The starting design is a helical minibinder of 87 residues, modelled against Cyclophilin TM1367-like domain-containing protein (the target sequence may be just one domain of it). Every structure and binding effect described here is a computer prediction, not an experimental result.

Target: MVKKIKIITKATGAVEAEITWEKNPKTAEAVWRALPIEAHAATWGDEIYFPIPVKVGEENPQETVELGDLGYWPPGNSFCIFFGPTPVSRGDEIRPASPVNVFGKVVGDPRVFKKVKDGDLVRIERAE

Starting binder: QNYMERELREFMALADEVKNPEVREKVERLIYKQLRGPHFRYLIEKFEEVEARGDEDREARERLIREFERVARYLLREIREIIEEAQ

Predicted starting complex, target first:
């Protein structure tokens, strides 16, 4: 099951993404049910993240992720958007601070999120 | 514990070398954000767990030190970029 969302910031405009239930169905369901979400983004290398009102533990977490992945980071209850290496990455890999539950993916070029600055408002909405 | 204070002190000394006060404030804000942020706090907590085990796994300690070093090098790169943009 795949459902569409919009990730909206002033720097990027509305960016299409998808929530997928394949890898982490409990995480995906919790995030979907929590929408809409508004928060202030923080940056961490080529990642933006923000806390959300979702409390799930590790489900099927990954130590590295793919370009454009949406991940849930349990230690910070955070929605994470990955668009390149992070401070703990080795080479060109994309590595969260600790394993994340991947629950979705940006549609199109996720590197548009490089424009998002620390403190920017981020809104996540269902697109369907 | 004392890693947080030492790292903060070392990075703030670098910020003090920045002559432009607006750039220095930007650098200081970045340093505080990163060292007080959840990702660095998570690494500190993991390091403290390894130390608390008594006969700690030497490889786990060395791996965490290397992760601290990676974060430090990345932060230094970000600081350099801020300084260069202001020029």
């Amino acid at each position: 099951m795949v459902k569409k969302i919009k990730i909206i910031t002033k720097a990027t405009g509305a960016v299409e993404a998808e929530i997928t239930w394949e890898k982490n169905p409990k995480t995906a369901e919790a995030v979907w049910r929590a929408l809409p979400i508004e928060a202030h983004a923080a940056t961490w290398g080529d990642e933006i993240y923000f806390p959300i009102p979702v409390k799930v533990g590790e489900e099927n977490p990954q130590e590295t992720v793919e370009l454009g992945d949406l991940g849930y980071w349990p230690p910070g209850n955070s929605f994470c958007i990955f668009f390149g290496p992070t401070p703990v990455s080795r080479g060109d890999e994309i590595r969260p601070a600790s394993p994340v539950n991947v629950f979705g993916k940006v549609v199109g070029d996720p590197r548009v999120f490089k424009k998002v600055k620390d403190g920017d408002l981020v809104r996540i909405e269902r697109a369907e | 514990q004392n890693y947080m204070e030492r790292e903060l002190r070392e990075f703030m000394a670098l910020a003090d070398e920045v002559k432009n006060p607006e750039v220095r404030e930007k650098v200081e804000r970045l340093i505080y954000k990163q060292l007080r942020g959840p990702h660095f706090r998570y690494l500190i907590e993991k390091f403290e767990e390894v130390e608390a085990r008594g006969d700690e796994d030497r490889e786990a300690r060395e791996r965490l030190i290397r992760e601290f070093e990676r974060v430090a090098r990345y932060l230094l790169r970000e600081i350099r970029e801020i300084i260069e943009e202001a020029q």

On the binder's second helix, Lys33 hydrogen bonds to the target's Thr43 and forms a salt bridge with its Asp118. The third helix meets an aromatic patch: Pro38 lies against target Tyr49 and Trp73, His39 sits among Trp44, Tyr49, Trp73 and Ala97, and Tyr42 covers Trp73, Pro75 and Ser98. On the fourth helix, Val71 touches target Pro87, Tyr74 rests on Gly45 and Pro87, and Arg70 lies beside the like-charged Arg90.

Substitutions always refer to the binder. Each candidate is built from and compared with the reference, meaning the best design so far, initially the starting one.

The first candidate combines Lys33 to Ser with His39 to Leu, and it ranks lower. Serine is too short to replace lysine's link to target Asp118, and leucine brings no ring to the aromatic patch. Either could matter, but the complex is too uncertain to show the new contacts.

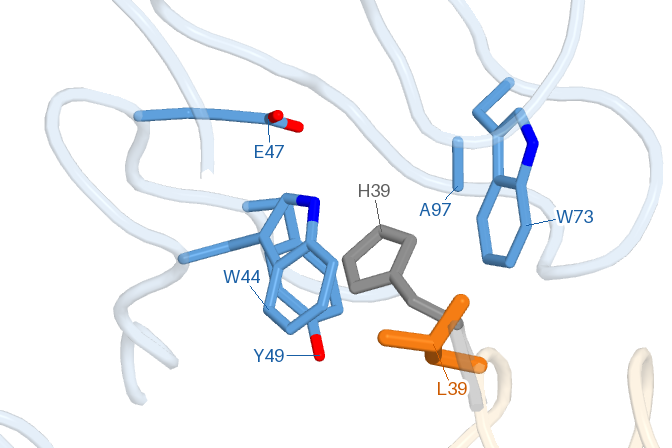
His39 to Leu near target Trp44, Tyr49 and Trp73, with the old side chain in gray, the new one in orange and target residues in blue. The close-ups each come from a single predicted structure, whose polar contacts are dashed; only those that persist from model to model count as bonds in the text.

Lys33 to Arg with Tyr42 to Asp is a predicted loss. Arginine keeps the positive charge facing target Asp118, whereas aspartate puts a small charged group where a ring covered Trp73 and Pro75. That makes aspartate the likelier culprit, though the pose is unreliable and the effects are not separated.

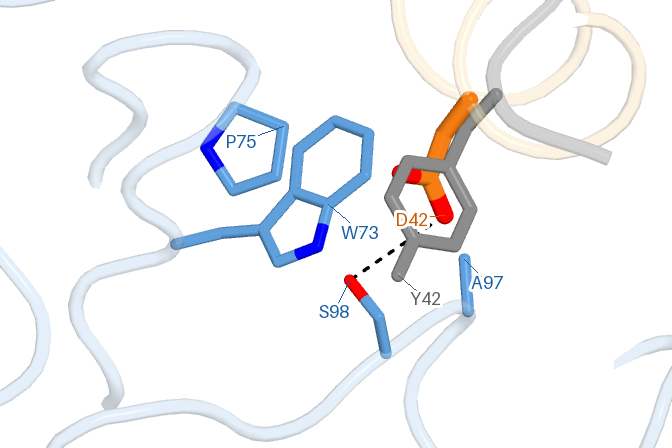
Tyr42 to Asp beside target Trp73, Pro75 and Ser98.

Pairing Tyr42 to Ala with Arg70 to Ile ranks far worse. Alanine removes the ring from target Trp73, and isoleucine replaces a long, flexible neighbor of target Arg90 with a short, branched one. Two parts of the interface change at once, and no dependable arrangement emerges.

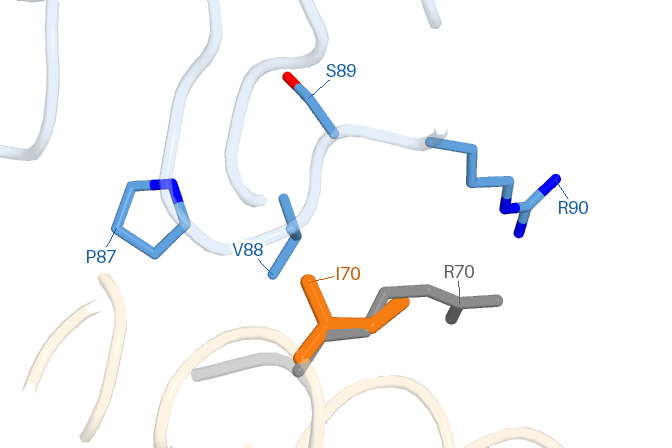
Arg70 to Ile, overlaid on the earlier design's pose, near target Val88 and Arg90.

Arg70 to Asp, on its own, ranks lower. Reversing a positive charge next to target Arg90 sounds attractive, yet the model no longer settles on a placement for the binder. Arginine's reach may be worth more here than the repulsion costs.

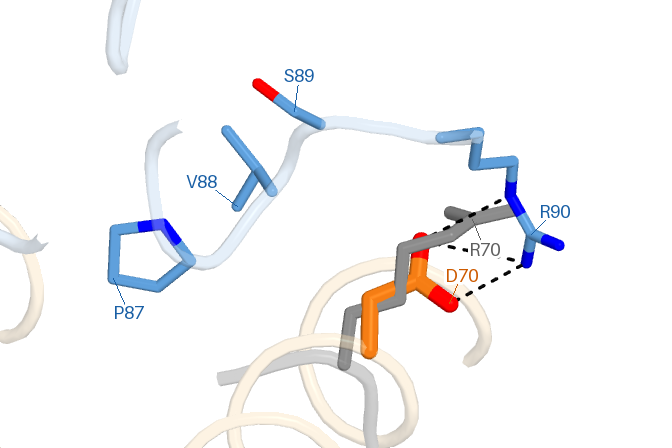
Arg70 to Asp next to target Pro87, Val88 and Arg90.

With Arg70 to Tyr, the predicted loss is large. A ring could in principle stack against target Arg90, but there is no trustworthy pose to support that. Bulk alone evidently does not replace the binder's arginine.

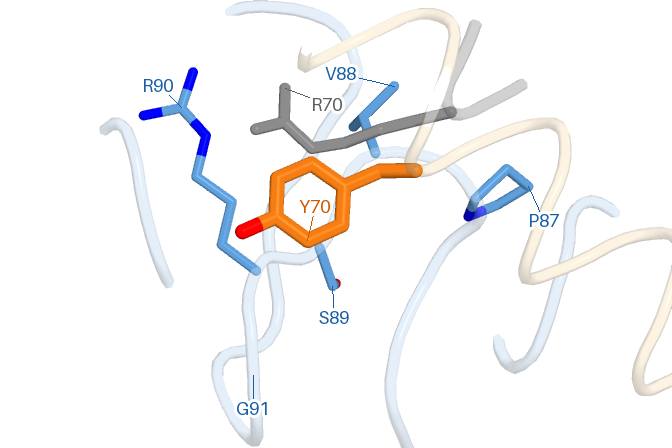
Arg70 to Tyr alongside target Val88, Ser89 and Arg90.

His39 to Leu together with Glu67 to Tyr ranks worse. Glu67 only grazes target Val88 and Arg90, while His39 is surrounded by target side chains. The new contacts cannot be read, but this is another loss involving leucine at 39, which casts suspicion on that substitution.

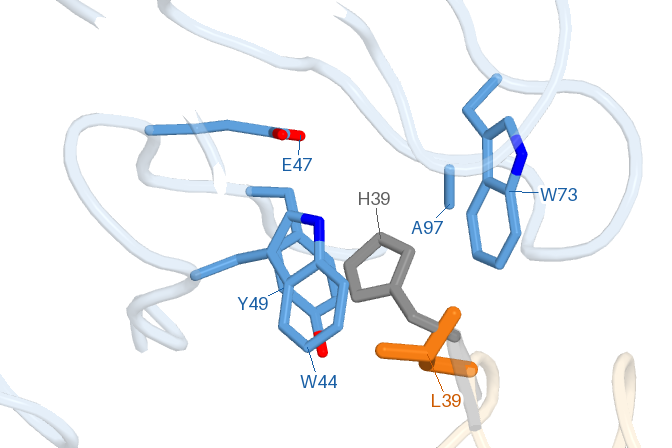
His39 to Leu among target Trp44, Glu47, Tyr49 and Trp73.

The next candidate carries Glu67 to Ile and Arg70 to Met, and falls lower in the ranking. Both residues become nonpolar beside the target loop holding Val88 and Arg90. Methionine keeps much of arginine's length without its charged tip, which may matter, although the docking is uncertain and isoleucine could contribute.

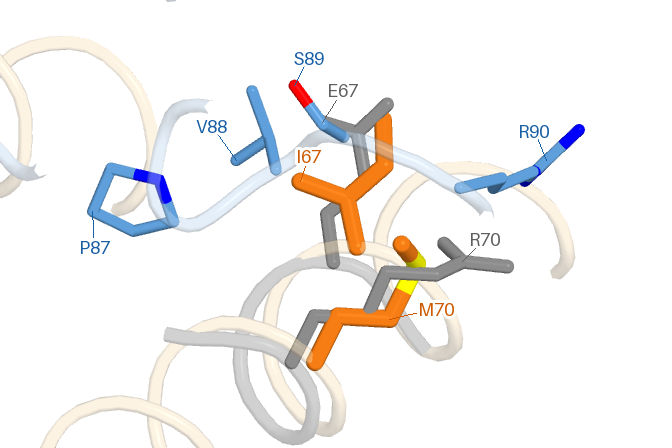
Arg70 to Met and Glu67 to Ile by target Val88 and Arg90.

Gln34 to Tyr plus Tyr74 to Val gives a predicted loss. Gln34 just brushes target Thr43 and Trp44, whereas Tyr74 lays a flat face over Gly45 and Pro87. Valine would probably cover less of that surface, but the prediction is too unsure to confirm it.

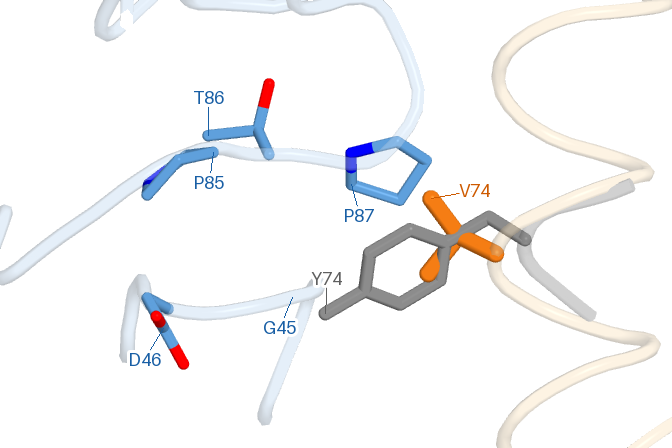
Tyr74 to Val, superimposed on the earlier design's pose, near target Gly45 and Pro87.

Tyr42 to Arg ranks worse as a single substitution. Arginine can lie against tryptophan, yet here the binder loses its well-defined position. Given the earlier aspartate and alanine results, I infer that target Trp73 and Pro75 prefer an uncharged ring.

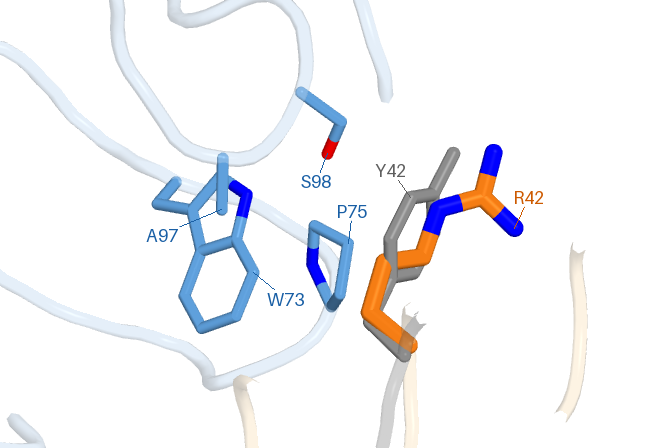
Tyr42 to Arg facing target Trp73, Pro75 and Ser98.

Combining Pro38 to Met and His39 to Val ranks lower. Both original residues touch target Tyr49 and Trp73. Methionine may crowd that patch and valine may fill it poorly, but without a reliable complex neither can be singled out.

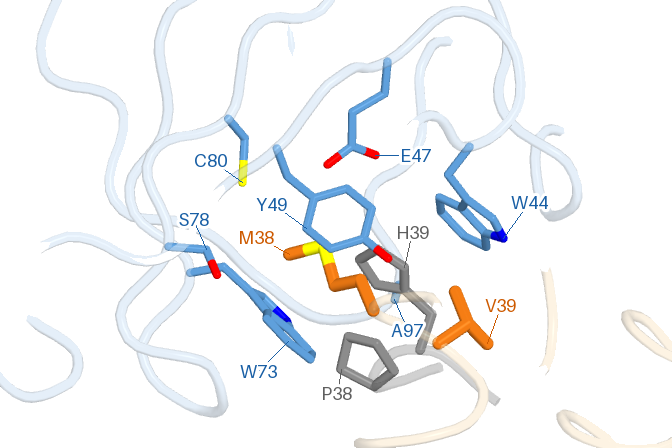
His39 to Val and Pro38 to Met near target Trp44, Tyr49 and Trp73.

Glu67 to Met with Tyr74 to Leu is a predicted loss. One changes a residue at the fringe of target Val88, and the other takes the ring off Gly45 and Pro87. The placement is unresolved, but the result hints that a merely hydrophobic residue is not enough at 74.

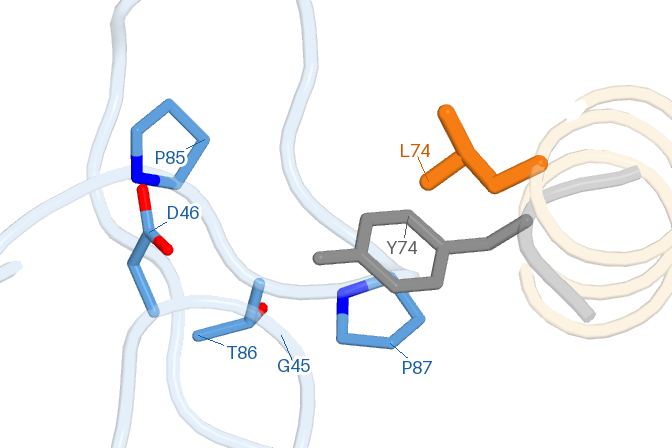
Tyr74 to Leu beside target Gly45 and Pro87.

Asn20 to Asp and Tyr74 to Trp together rank about level with the reference. Binder position 20 is in a loop and makes no lasting target contact either way. Tryptophan keeps target Gly45 and Pro87 and also reaches Trp44, while the binder's Lys33 loses its hydrogen bonds to target Thr43. These changes may cancel, and neither substitution is kept.

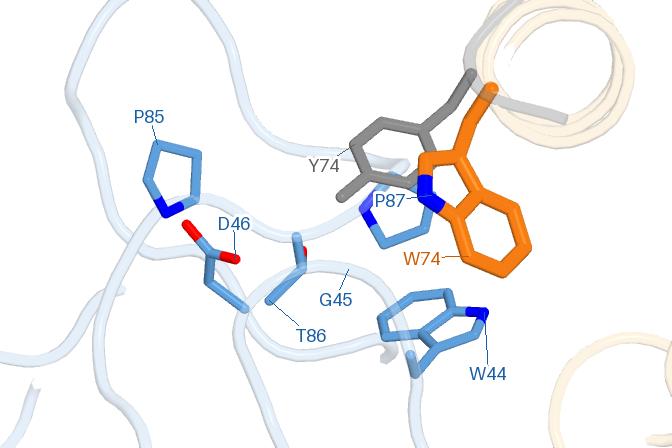
Tyr74 to Trp with target Trp44, Gly45 and Pro87.

Lys33 to Glu alongside Tyr74 to Ile ranks much lower. Glutamate turns the salt bridge with target Asp118 into a likely repulsion, and isoleucine removes the ring over Pro87. Both are plausible causes, and the model offers no credible pose to decide between them.

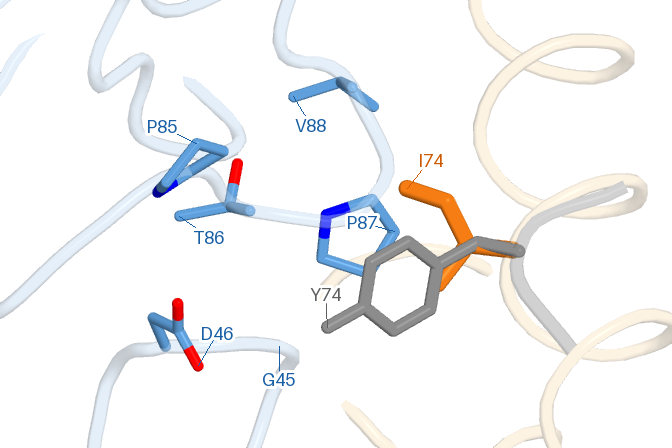
Tyr74 to Ile, placed on the earlier design's pose, near target Gly45 and Pro87.

His39 to Tyr alone brings a large predicted loss. The residue stays aromatic, but the binder's position becomes uncertain. Since the leucine and valine candidates also fared poorly, the space among target Trp44, Tyr49 and Trp73 seems to suit histidine's particular mix of compactness and polarity.

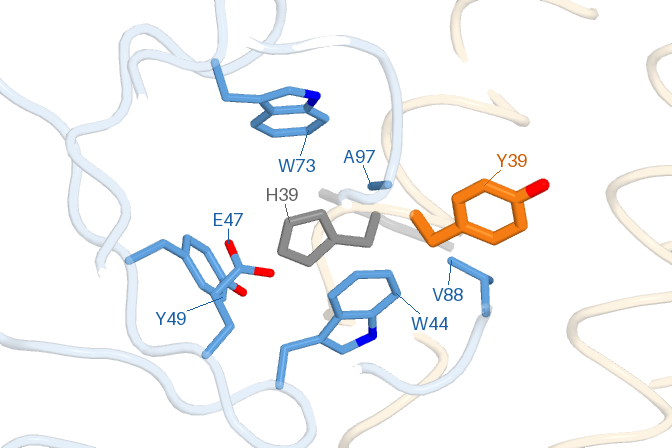
His39 to Tyr amid target Trp44, Glu47, Tyr49 and Trp73.

Arg66 to Glu with Val71 to Ala ranks higher. Arg66 had no consistent partner, whereas glutamate forms a salt bridge with target Arg90. Ala71 trades valine's nonpolar contact with target Pro87 for a hydrogen bond between their backbones, perhaps because a smaller side chain lets the helix approach. The credit cannot be divided, and both substitutions enter the new reference.

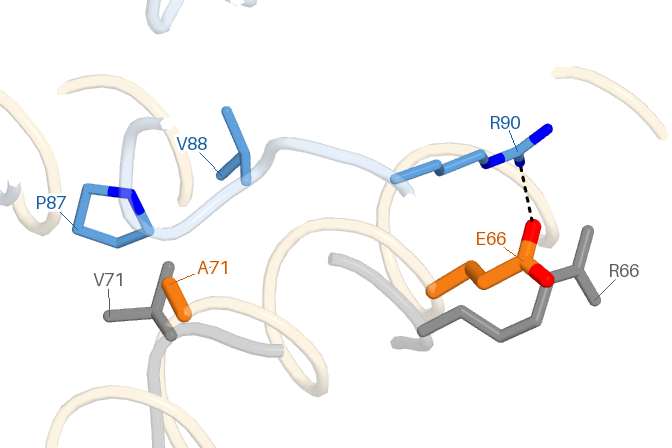
Val71 to Ala and Arg66 to Glu near target Pro87, Val88 and Arg90.

Pro38 to Ala plus Tyr74 to Trp yields a predicted gain. Ala38 stays against target Trp73, and its backbone now hydrogen bonds to Tyr49, possibly because alanine has the amide hydrogen that proline lacks. Trp74 adds target Trp44 to its contacts with Gly45 and Pro87.

Nearby, binder His39 gains a hydrogen bond to target Glu47, and binder Gln34 bonds to target Thr43. Lys33, however, lets go of the Thr43 backbone and its salt bridge to Asp118. Both substitutions carry forward. Tryptophan's earlier level result, in a different setting, is a reason not to credit it alone.

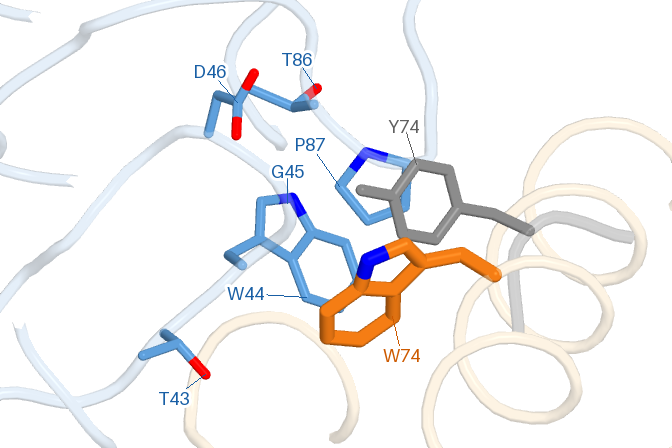
Tyr74 to Trp against target Trp44, Gly45 and Pro87.

Lys33 to Arg and Glu67 to Leu together rank better. Lysine was by now only skimming target Asp118, and arginine restores close contact and the salt bridge. Leucine lies against target Val88, as glutamate does in this reference, but is a better chemical match for it. Earlier candidates with nonpolar residues at 67 lost, though each also altered position 39, 70 or 74.

Binder Arg70 now touches target Val88, hydrogen bonds to its backbone and forms a salt bridge with Glu93, which suggests what arginine can offer there. Binder Gln34 gives up a hydrogen bond to target Thr43, and Trp74 slips off target Trp44. The pair becomes part of the reference, with individual contributions unknown.

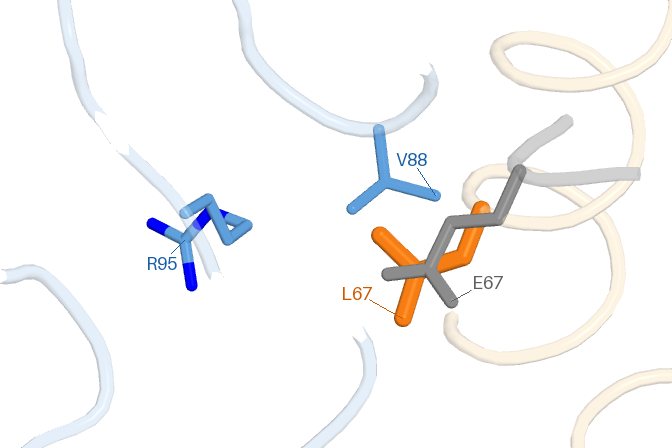
Glu67 to Leu beside target Val88 and Arg95.

Leu43 to Tyr ranks higher. This third-helix leucine made only glancing contact with target Trp44, Val88 and Ala97. Tyrosine sits firmly against them and hydrogen bonds to the Ala97 backbone, although binder His39 loses a backbone hydrogen bond to target Tyr49. The predicted gain belongs to this substitution alone, probably because the ring fills spare room and its hydroxyl finds a partner. It is kept.

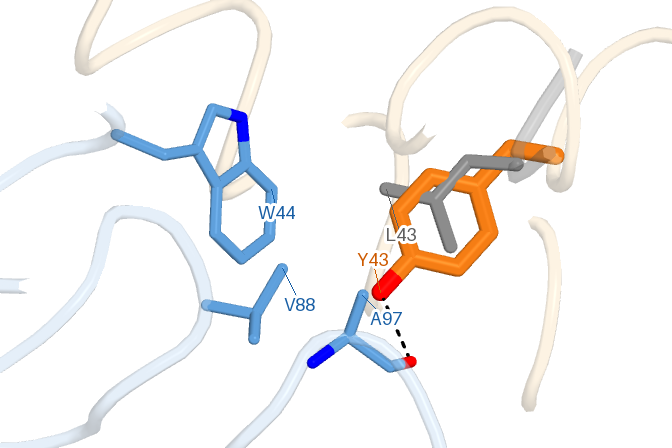
Leu43 to Tyr among target Trp44, Val88 and Ala97.

Tyr43 to Leu with Ile44 to Ala ranks far worse. Leucine retains only target Trp44, and binder Arg70 loses its close fit with Val88 and its salt bridge to Glu93. Hydrogen bonds return from binder Gln34 to target Thr43 and from the His39 backbone to target Tyr49, evidently without compensating. Losing tyrosine probably explains part of the drop. Binder position 44 has no regular target contact in either form, so the contacts cannot explain any effect of alanine. Neither substitution is retained.

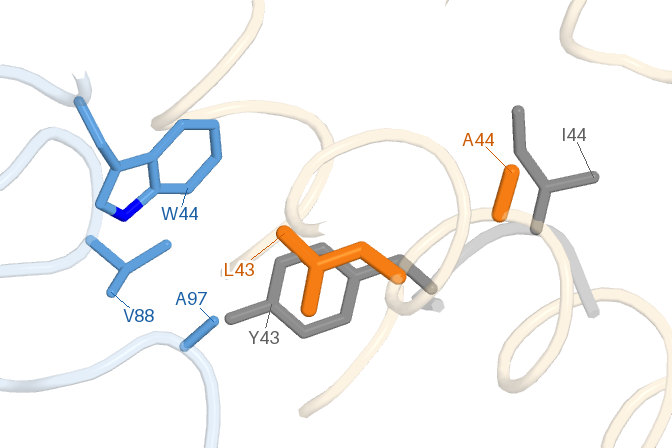
Tyr43 to Leu and Ile44 to Ala, with target Trp44, Val88 and Ala97.

The best design overall is the one reached with Leu43 to Tyr, which also carries Arg33, Ala38, Glu66, Leu67, Ala71 and Trp74. It ranks far higher than the start, and its interface is predicted with confidence.

Final binder: QNYMERELREFMALADEVKNPEVREKVERLIYRQLRGAHFRYYIEKFEEVEARGDEDREARERLIELFERAARWLLREIREIIEEAQ

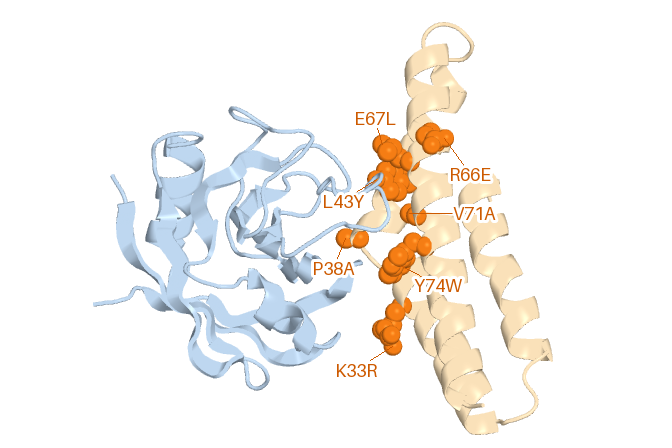
The final complex, with the target in pale blue, the binder in pale orange and side chains that differ from the start as orange spheres.

Against this target, the predictions favor a core of rings on the binder's third helix. That means His39 among target Trp44, Tyr49 and Trp73 with a hydrogen bond to Glu47, Tyr42 over Trp73 and Pro75, and Tyr43 against Trp44, Val88 and Ala97. A small residue with a free backbone amide appears to suit position 38, and a broad aromatic suits 74, over target Gly45 and Pro87.

Around that core, they favor a positive residue at 33 for target Asp118, leucine at 67 for Val88, and arginine at 70 reaching Glu93 and the Val88 backbone. Glu66 and Ala71 gain as a pair, but are not among the final design's main contacts.

The clearest things to avoid, each a predicted loss by itself, are tyrosine at 39, arginine at 42, and aspartate or tyrosine at 70, despite the like charges around that arginine. Aliphatic residues at 39 or 74 and a negative charge at 33 also look unfavorable, though that evidence comes only from paired substitutions.